# Reading an Acidic Surface: A Helical Minibinder for Acyl Carrier Protein

How does a small protein hold a surface that is greasy in the middle and negatively charged around it? The target is acyl carrier protein from Enterococcaceae, which carries growing acyl chains between the enzymes of fatty acid synthesis. The site offers a few hydrophobic side chains set among many aspartates and glutamates. A binder has to cover the first without leaving the second unanswered.

Target sequence: MTREEVLQKVAKIISNHFDIEADQVTDQLNIKDDLNADSISVMEFVLELEDEFGTEISDEDAEKIETVGAAVDYIVSNS

Starting binder sequence: MSRARFIEDMRELLERLAEFYEREGNEDGYEATLRLLEELENVPNSRRSKWIFMYRVYRAVYKSDDPELRQEVREELSEIWDEIQ

All structures and outcomes here are computed by a prediction model, not measured, and no experiment has confirmed them.

The starting binder, an 85-residue minibinder, meets the target with helices 3 and 4. On helix 3, Y55 lies over the target's M43, V46, L47 and A62, while R48, R56, R59 and K63 face its acids. On helix 4, R74 and W81 reach the stretch from D38 to E44. This design is the first reference; each variant is compared with the best design so far.

## 1. K63A

K63 sits on binder helix 3. What does the substitution K63A do?

Predicted affinity falls. In the reference, K63 forms salt bridges with the target's E50 and D51; A63 has no steady contact with the target. The likely reason is the lost positive charge, since alanine cannot answer two acids. The reference stays as it was.

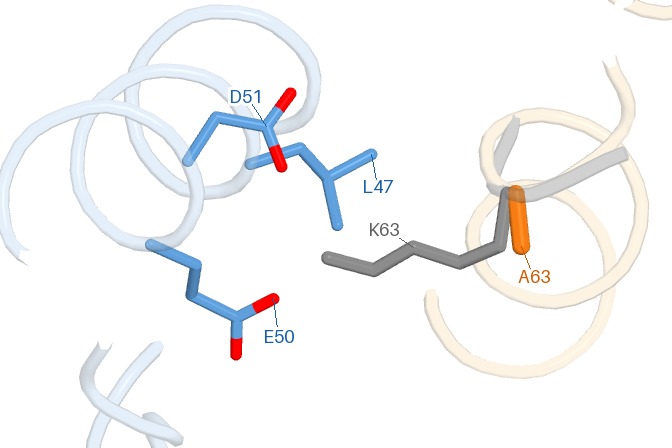
K63A on the binder, with the old side chain in gray, the new one in orange and target residues L47, E50 and D51 in blue. Dashes in these pictures mark polar contacts in a single prediction; some don't hold up in repeat predictions, and the text doesn't count them.

## 2. R48M, R59H and Y62S

Three helix 3 positions change together: R48M, R59H and Y62S. Can the interface absorb all three?

The combination is computed to be strongly unfavorable. In the reference, R48 packs against E63 and pairs with its charge, R59 packs on L47 and forms a salt bridge with E50, and Y62 packs on L47. The variant's predicted placement is too uncertain for new contacts to be read. Weaker charge pairing may contribute, but the three effects cannot be separated. The reference is kept.

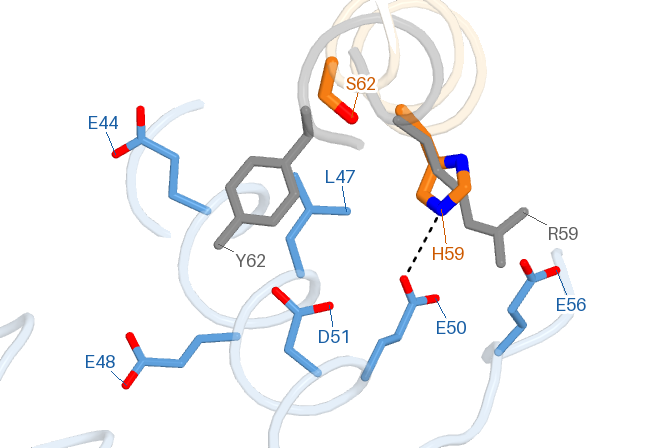
R59H and Y62S on the binder, with target residues E44, L47, E48, E50, D51 and E56.

## 3. R59Y and W81H

R59Y on helix 3 is joined by W81H on helix 4. Do other ring-bearing side chains serve at these positions?

Predicted affinity falls sharply. R59 had packed on L47 and paired with E50; W81 had packed on S39 and hydrogen-bonded to it. No trustworthy placement emerges for the variant, so the fate of these contacts is unknown. Tyrosine's lack of positive charge beside E50 is one plausible factor, though W81H may matter as much. The reference does not change.

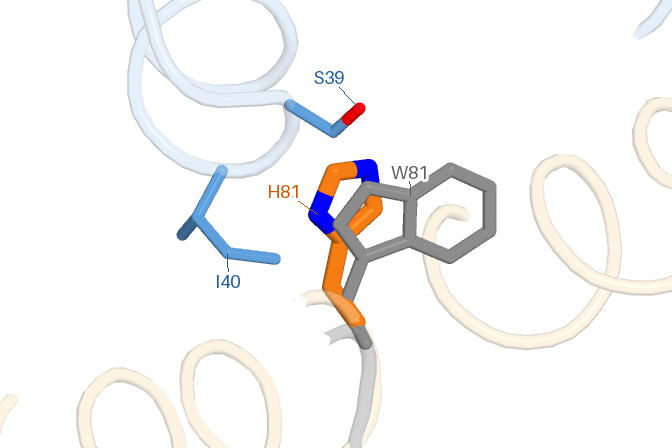
W81H in the variant laid onto the earlier design's pose, with target residues S39 and I40.

## 4. Y55W and L77W

What if two side chains are exchanged for tryptophan, Y55W on helix 3 and L77W on helix 4?

This pair is computed to be highly unfavorable. Y55 packs on M43, V46, L47, D59 and A62 in the reference, whereas L77 only grazes I40. The model does not settle on a dependable arrangement for the variant. Tryptophan's extra bulk may be hard to accommodate, but nothing here shows at which position. The reference carries on unaltered.

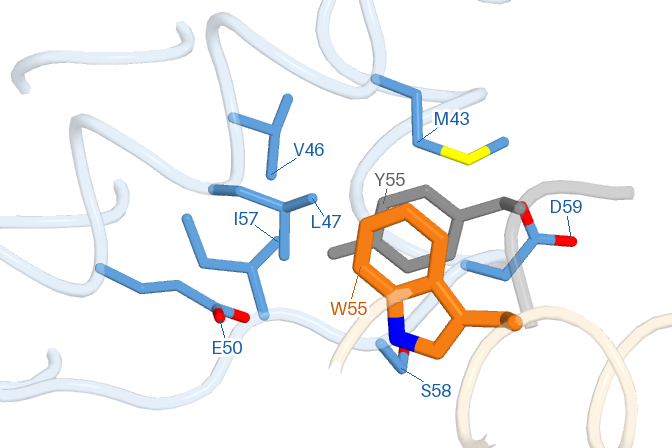
Y55W on the binder, with target residues M43, V46, L47, E50, I57, S58 and D59.

## 5. R74G

R74 lies on helix 4. How much depends on its side chain, if R74G removes it?

Predicted affinity drops. R74 forms salt bridges with D38 and E44, packs on I40 and E44, and hydrogen-bonds to S41. G74 keeps only a slight contact with I40. A new hydrogen bond from the binder's Y62 to D51 does not make up the difference. The simplest inference is that losing a charged side chain between two acids is costly. The substitution is not carried forward.

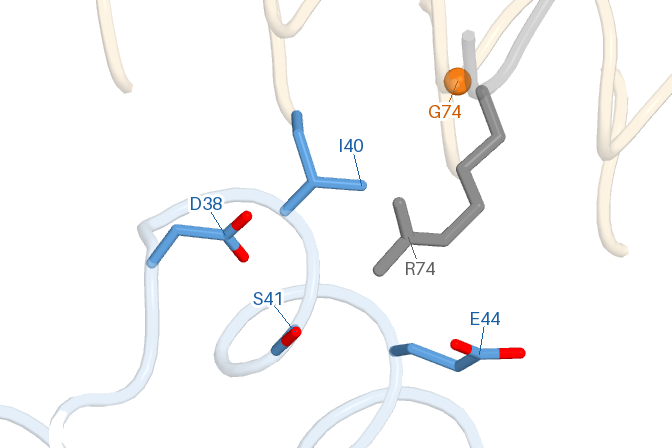
R74G on the binder, with target residues D38, I40, S41 and E44.

## 6. R74N

Is a polar side chain without charge enough at the same position? The substitution is R74N.

It is computed to be unfavorable. N74 still packs on I40 and hydrogen-bonds to E44, but both salt bridges and the S41 hydrogen bond are gone. Elsewhere, W51 now packs on S39 and Y62 hydrogen-bonds to D51. Asparagine's polarity apparently does not replace arginine's charge and reach. R74 remains in the reference.

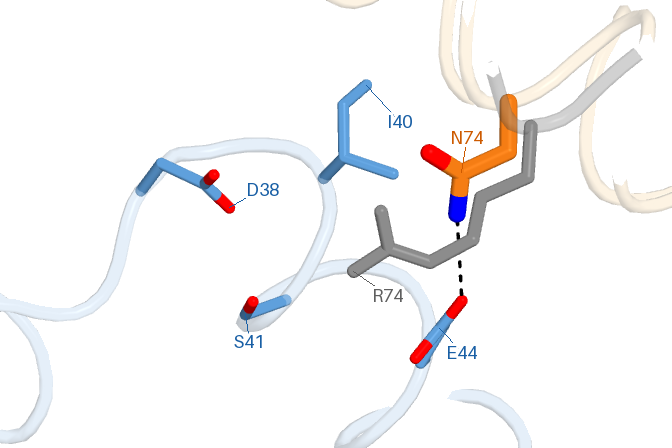
R74N on the binder, with target residues D38, I40, S41 and E44.

## 7. R48K and I52R

Two neighboring turns of helix 3 change: R48K retains a positive charge, and I52R introduces one. What follows?

Predicted affinity rises by a large margin. K48 keeps R48's packing and salt bridge with E63. I52 had packed on D59 and E63; R52 packs on D59, E60 and E63 and adds a salt bridge with D59. Y55 gains a hydrogen bond to the backbone of I57, while R56 loses its salt bridge with D59 and R47 comes near the like-charged K32. Added positive charge among acids is a reasonable explanation, though the two substitutions are not tested apart. Both enter the new reference.

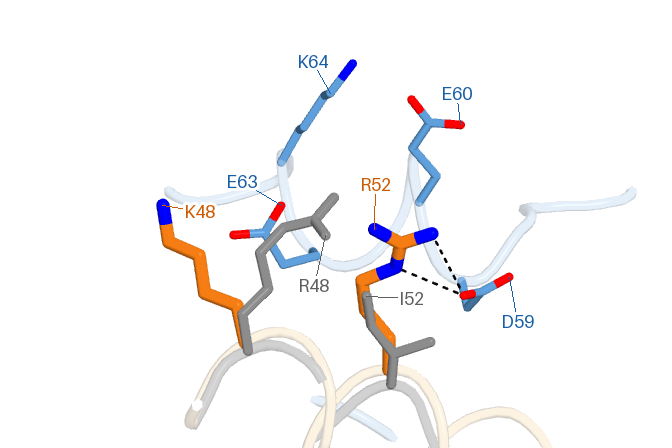
I52R and R48K on the binder, with target residues D59, E60, E63 and K64.

## 8. R52A, Y55D and Y58L

Now R52A, Y55D and Y58L alter helix 3 at once. Does the interface survive?

Predicted affinity falls steeply. R52 had paired with D59; Y55 had covered M43, V46, L47, D59 and A62 while bonding to the backbone of I57; Y58 had packed on I40, M43, E44 and L47 and hydrogen-bonded to E44. The variant's pose is not reliable enough to list replacements. An aspartate in an acidic, partly hydrophobic site is a poor chemical match, but the blame cannot be divided. The reference from the previous variant stands.

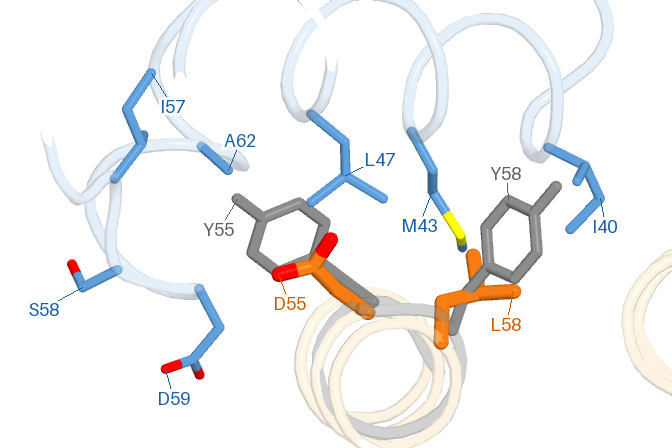
Y55D and Y58L in the variant laid onto the earlier design's pose, with target residues I40, M43, L47, I57, S58, D59 and A62.

## 9. Y55D and R74Y

Y55D returns, this time with R74Y on helix 4. Does the different company change the verdict?

It does not: the pair is computed to be severely unfavorable. The reference has Y55 across the hydrophobic patch and R74 paired with D38 and E44. Again the predicted complex is too uncertain to give new contacts. The binder gains a negative charge and loses a positive one, a likely handicap against this acidic target, yet neither substitution is isolated. Y55 and R74 both stay.

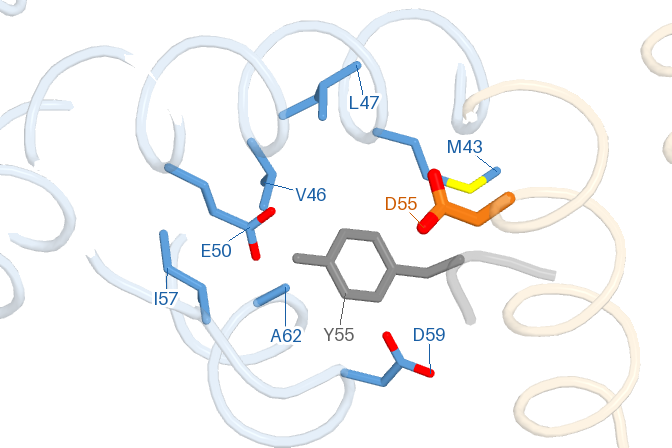
Y55D on the binder, with target residues M43, V46, L47, E50, I57, D59 and A62.

## 10. Y62W

Y62 sits on helix 3 near the target's L47. What does a larger aromatic ring do there, in Y62W?

Predicted affinity rises. Y62 packs on E44 and L47; W62 keeps both, adds packing on E48, and hydrogen-bonds to D51. W51 also gains a hydrogen bond to the backbone of S39, and R59 packs on E50. Tryptophan's greater size, with a polar group still available, probably suits this mixed surface. Because the substitution is made alone, the gain belongs to it. W62 joins the reference.

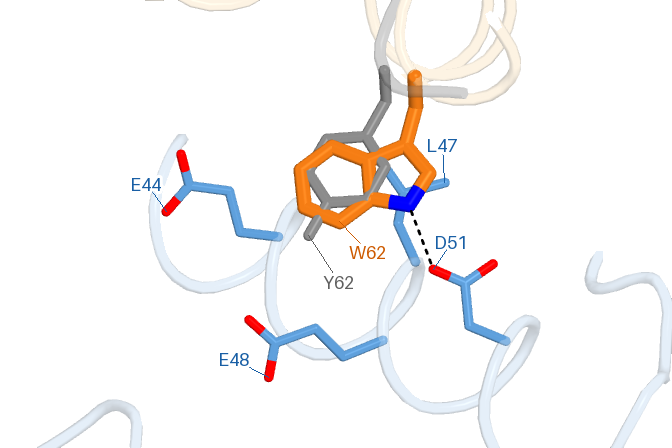
Y62W on the binder, with target residues E44, L47, E48 and D51.

## 11. W51R and Y58R

If positive charge suits acids, can it replace aromatic rings as well? W51R and Y58R put arginine at two helix 3 positions.

Together they are computed to be very unfavorable. W51 had packed on M43, A62 and E63 and bonded to the backbone of S39; Y58 had packed on I40, M43, E44 and L47 with a hydrogen bond to E44. The new side chains cannot be placed with confidence. Charge is probably a poor substitute for rings over hydrophobic residues, though either change could dominate. The reference holds.

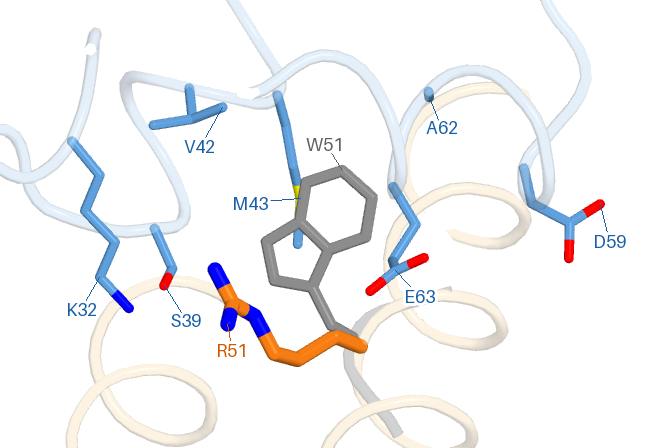
W51R in the variant laid onto the earlier design's pose, with target residues K32, S39, V42, M43, D59, A62 and E63.

## 12. R59K

Does R59 need to be arginine, or will another positive side chain do? The substitution is R59K.

Predicted affinity is essentially unchanged. K59 still packs on L47 and pairs with E50, loses its packing on E50, and adds a salt bridge with E56 and a hydrogen bond to the backbone of I57. Y55 gains a hydrogen bond to E50. Retained positive charge likely explains the near tie. With no clear gain, R59 remains in the reference.

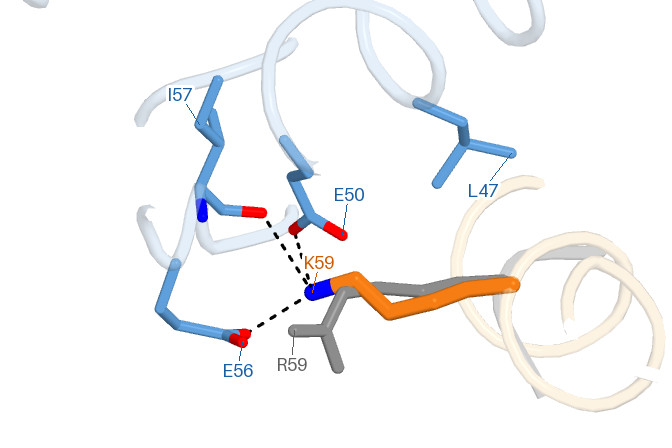
R59K on the binder, with target residues L47, E50, E56 and I57.

## 13. M54G, D65G and W81M

M54G on helix 3, D65G in a loop and W81M on helix 4 arrive together. Where does the balance fall?

Predicted affinity rises. M54 had only brushed I40 and M43, and G54 still brushes M43; position 65 has no steady contact before or after. W81 had packed on S39 and hydrogen-bonded to it; M81 packs on S39 and M43. Y55 now packs on S58 and L77 on I40, but R74 loses its D38 salt bridge and S41 hydrogen bond. These mixed contacts do not explain the gain or assign it to one change. All three substitutions enter the reference.

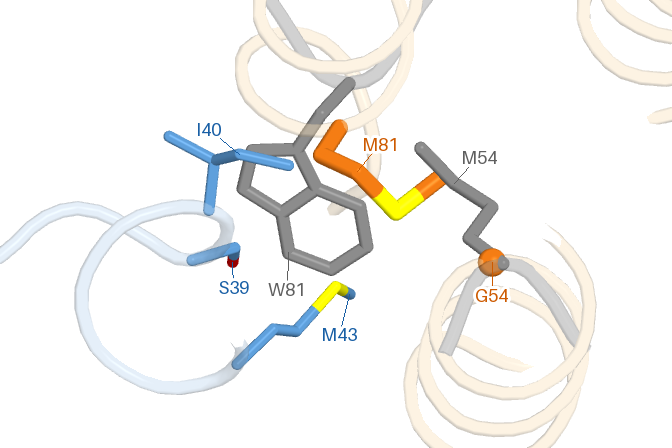
W81M and M54G on the binder, with target residues S39, I40 and M43.

## 14. W51L and R56H

Can a smaller hydrophobic side chain stand in for W51? W51L is paired with R56H, also on helix 3.

Predicted affinity falls heavily. W51 had packed on M43, A62 and E63 and hydrogen-bonded to S39, and R56 had packed on D59; neither L51 nor H56 keeps a steady contact. The binder shifts, and K48 and R52 lose their packing on E63 and D59 respectively. Leucine's smaller size may leave the surface poorly covered, but R56H is not ruled out as a cause. The reference remains in place.

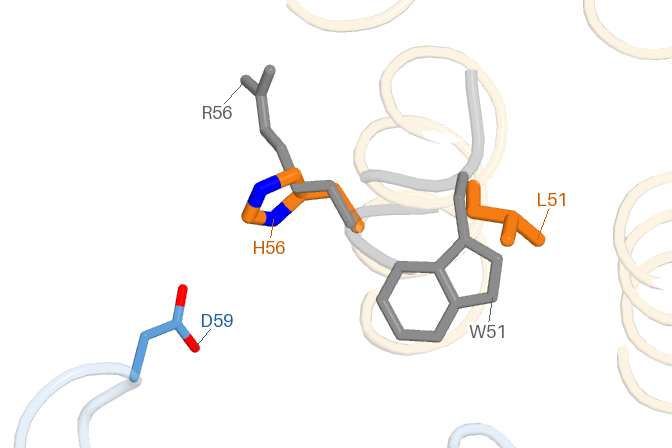
W51L and R56H with the old binder laid onto the new pose, and target residue D59.

## 15. K48P and Y55F

Y55F removes only a hydroxyl, while K48P replaces a charged helix 3 residue with proline. How do they fare together?

The pair is computed to be unfavorable. P48 merely grazes E63, where K48 had a salt bridge. F55 still packs on M43, V46, L47, D59 and A62 but loses S58 and the hydrogen bond to the backbone of I57. R59 turns toward E56 and I57. Lost polar contacts may account for the fall, in shares that remain unknown. K48 and Y55 are retained.

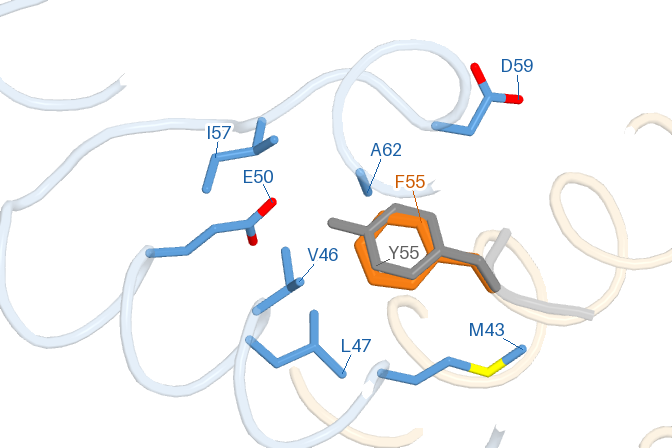
Y55F on the binder, with target residues M43, V46, L47, E50, I57, D59 and A62.

## 16. R59W and W62K

R59W and W62K place an aromatic ring where a charge was, and a charge where a ring was. Is the order of the two important?

Predicted affinity falls dramatically. R59 had packed on L47 and E50 and paired with E50; W62 had packed on E44, L47 and E48 and hydrogen-bonded to D51. The variant has no dependable pose to compare. Each position may need its own chemistry, but the pair does not show which loss weighs more. The reference is unchanged.

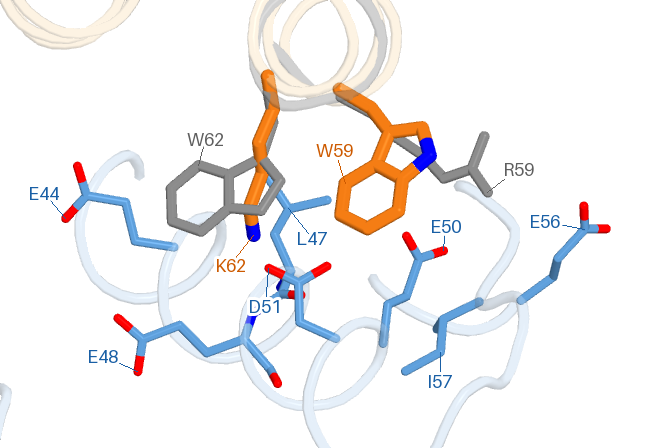
W62K and R59W in the variant laid onto the earlier design's pose, with target residues E44, L47, E48, E50, D51, E56 and I57.

## What this target wants from a binder

The overall best is the variant with M54G, D65G and W81M, built on R48K, I52R and Y62W. Its predicted affinity is far above the starting design's.

Final binder sequence: MSRARFIEDMRELLERLAEFYEREGNEDGYEATLRLLEELENVPNSRKSKWRFGYRVYRAVWKSGDPELRQEVREELSEIMDEIQ

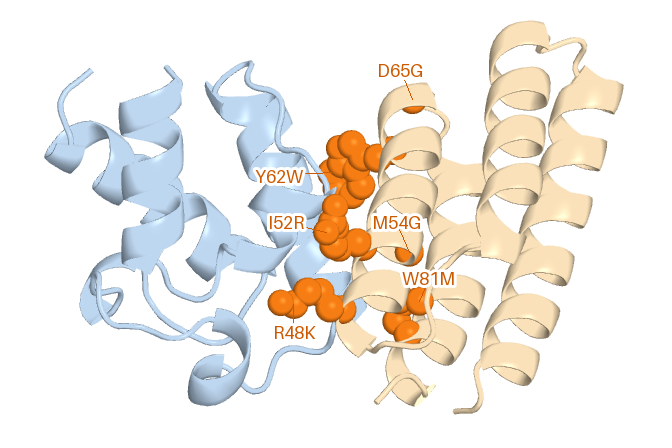
The whole final complex, with the target in pale blue, the binder in pale orange and the side chains that differ from the start as orange spheres.

The predictions favor aromatic side chains over the hydrophobic patch. Y55, W51 and Y58 cover M43 and its neighbors, and every variant that alters them loses predicted affinity, though always alongside other changes. At position 62 the evidence is cleaner: tryptophan improves on tyrosine when tested alone, while serine and lysine appear only in losing combinations.

Around that patch, they favor positive charge. K63 and R74 have the clearest support, from single substitutions that remove it. Position 59 accepts arginine or lysine about equally. K48 and R52 answer E63 and D59, but their gain came jointly. Methionine at 81 is compatible with the best design, without proof that it causes the improvement.

What to avoid follows from the same surface: uncharged replacements at 63 and 74, and, more tentatively, negative charge at 55 or arginine in place of the rings at 51 and 58. In short, the predictions favor rings over the hydrophobic residues and lysine or arginine beside the acids.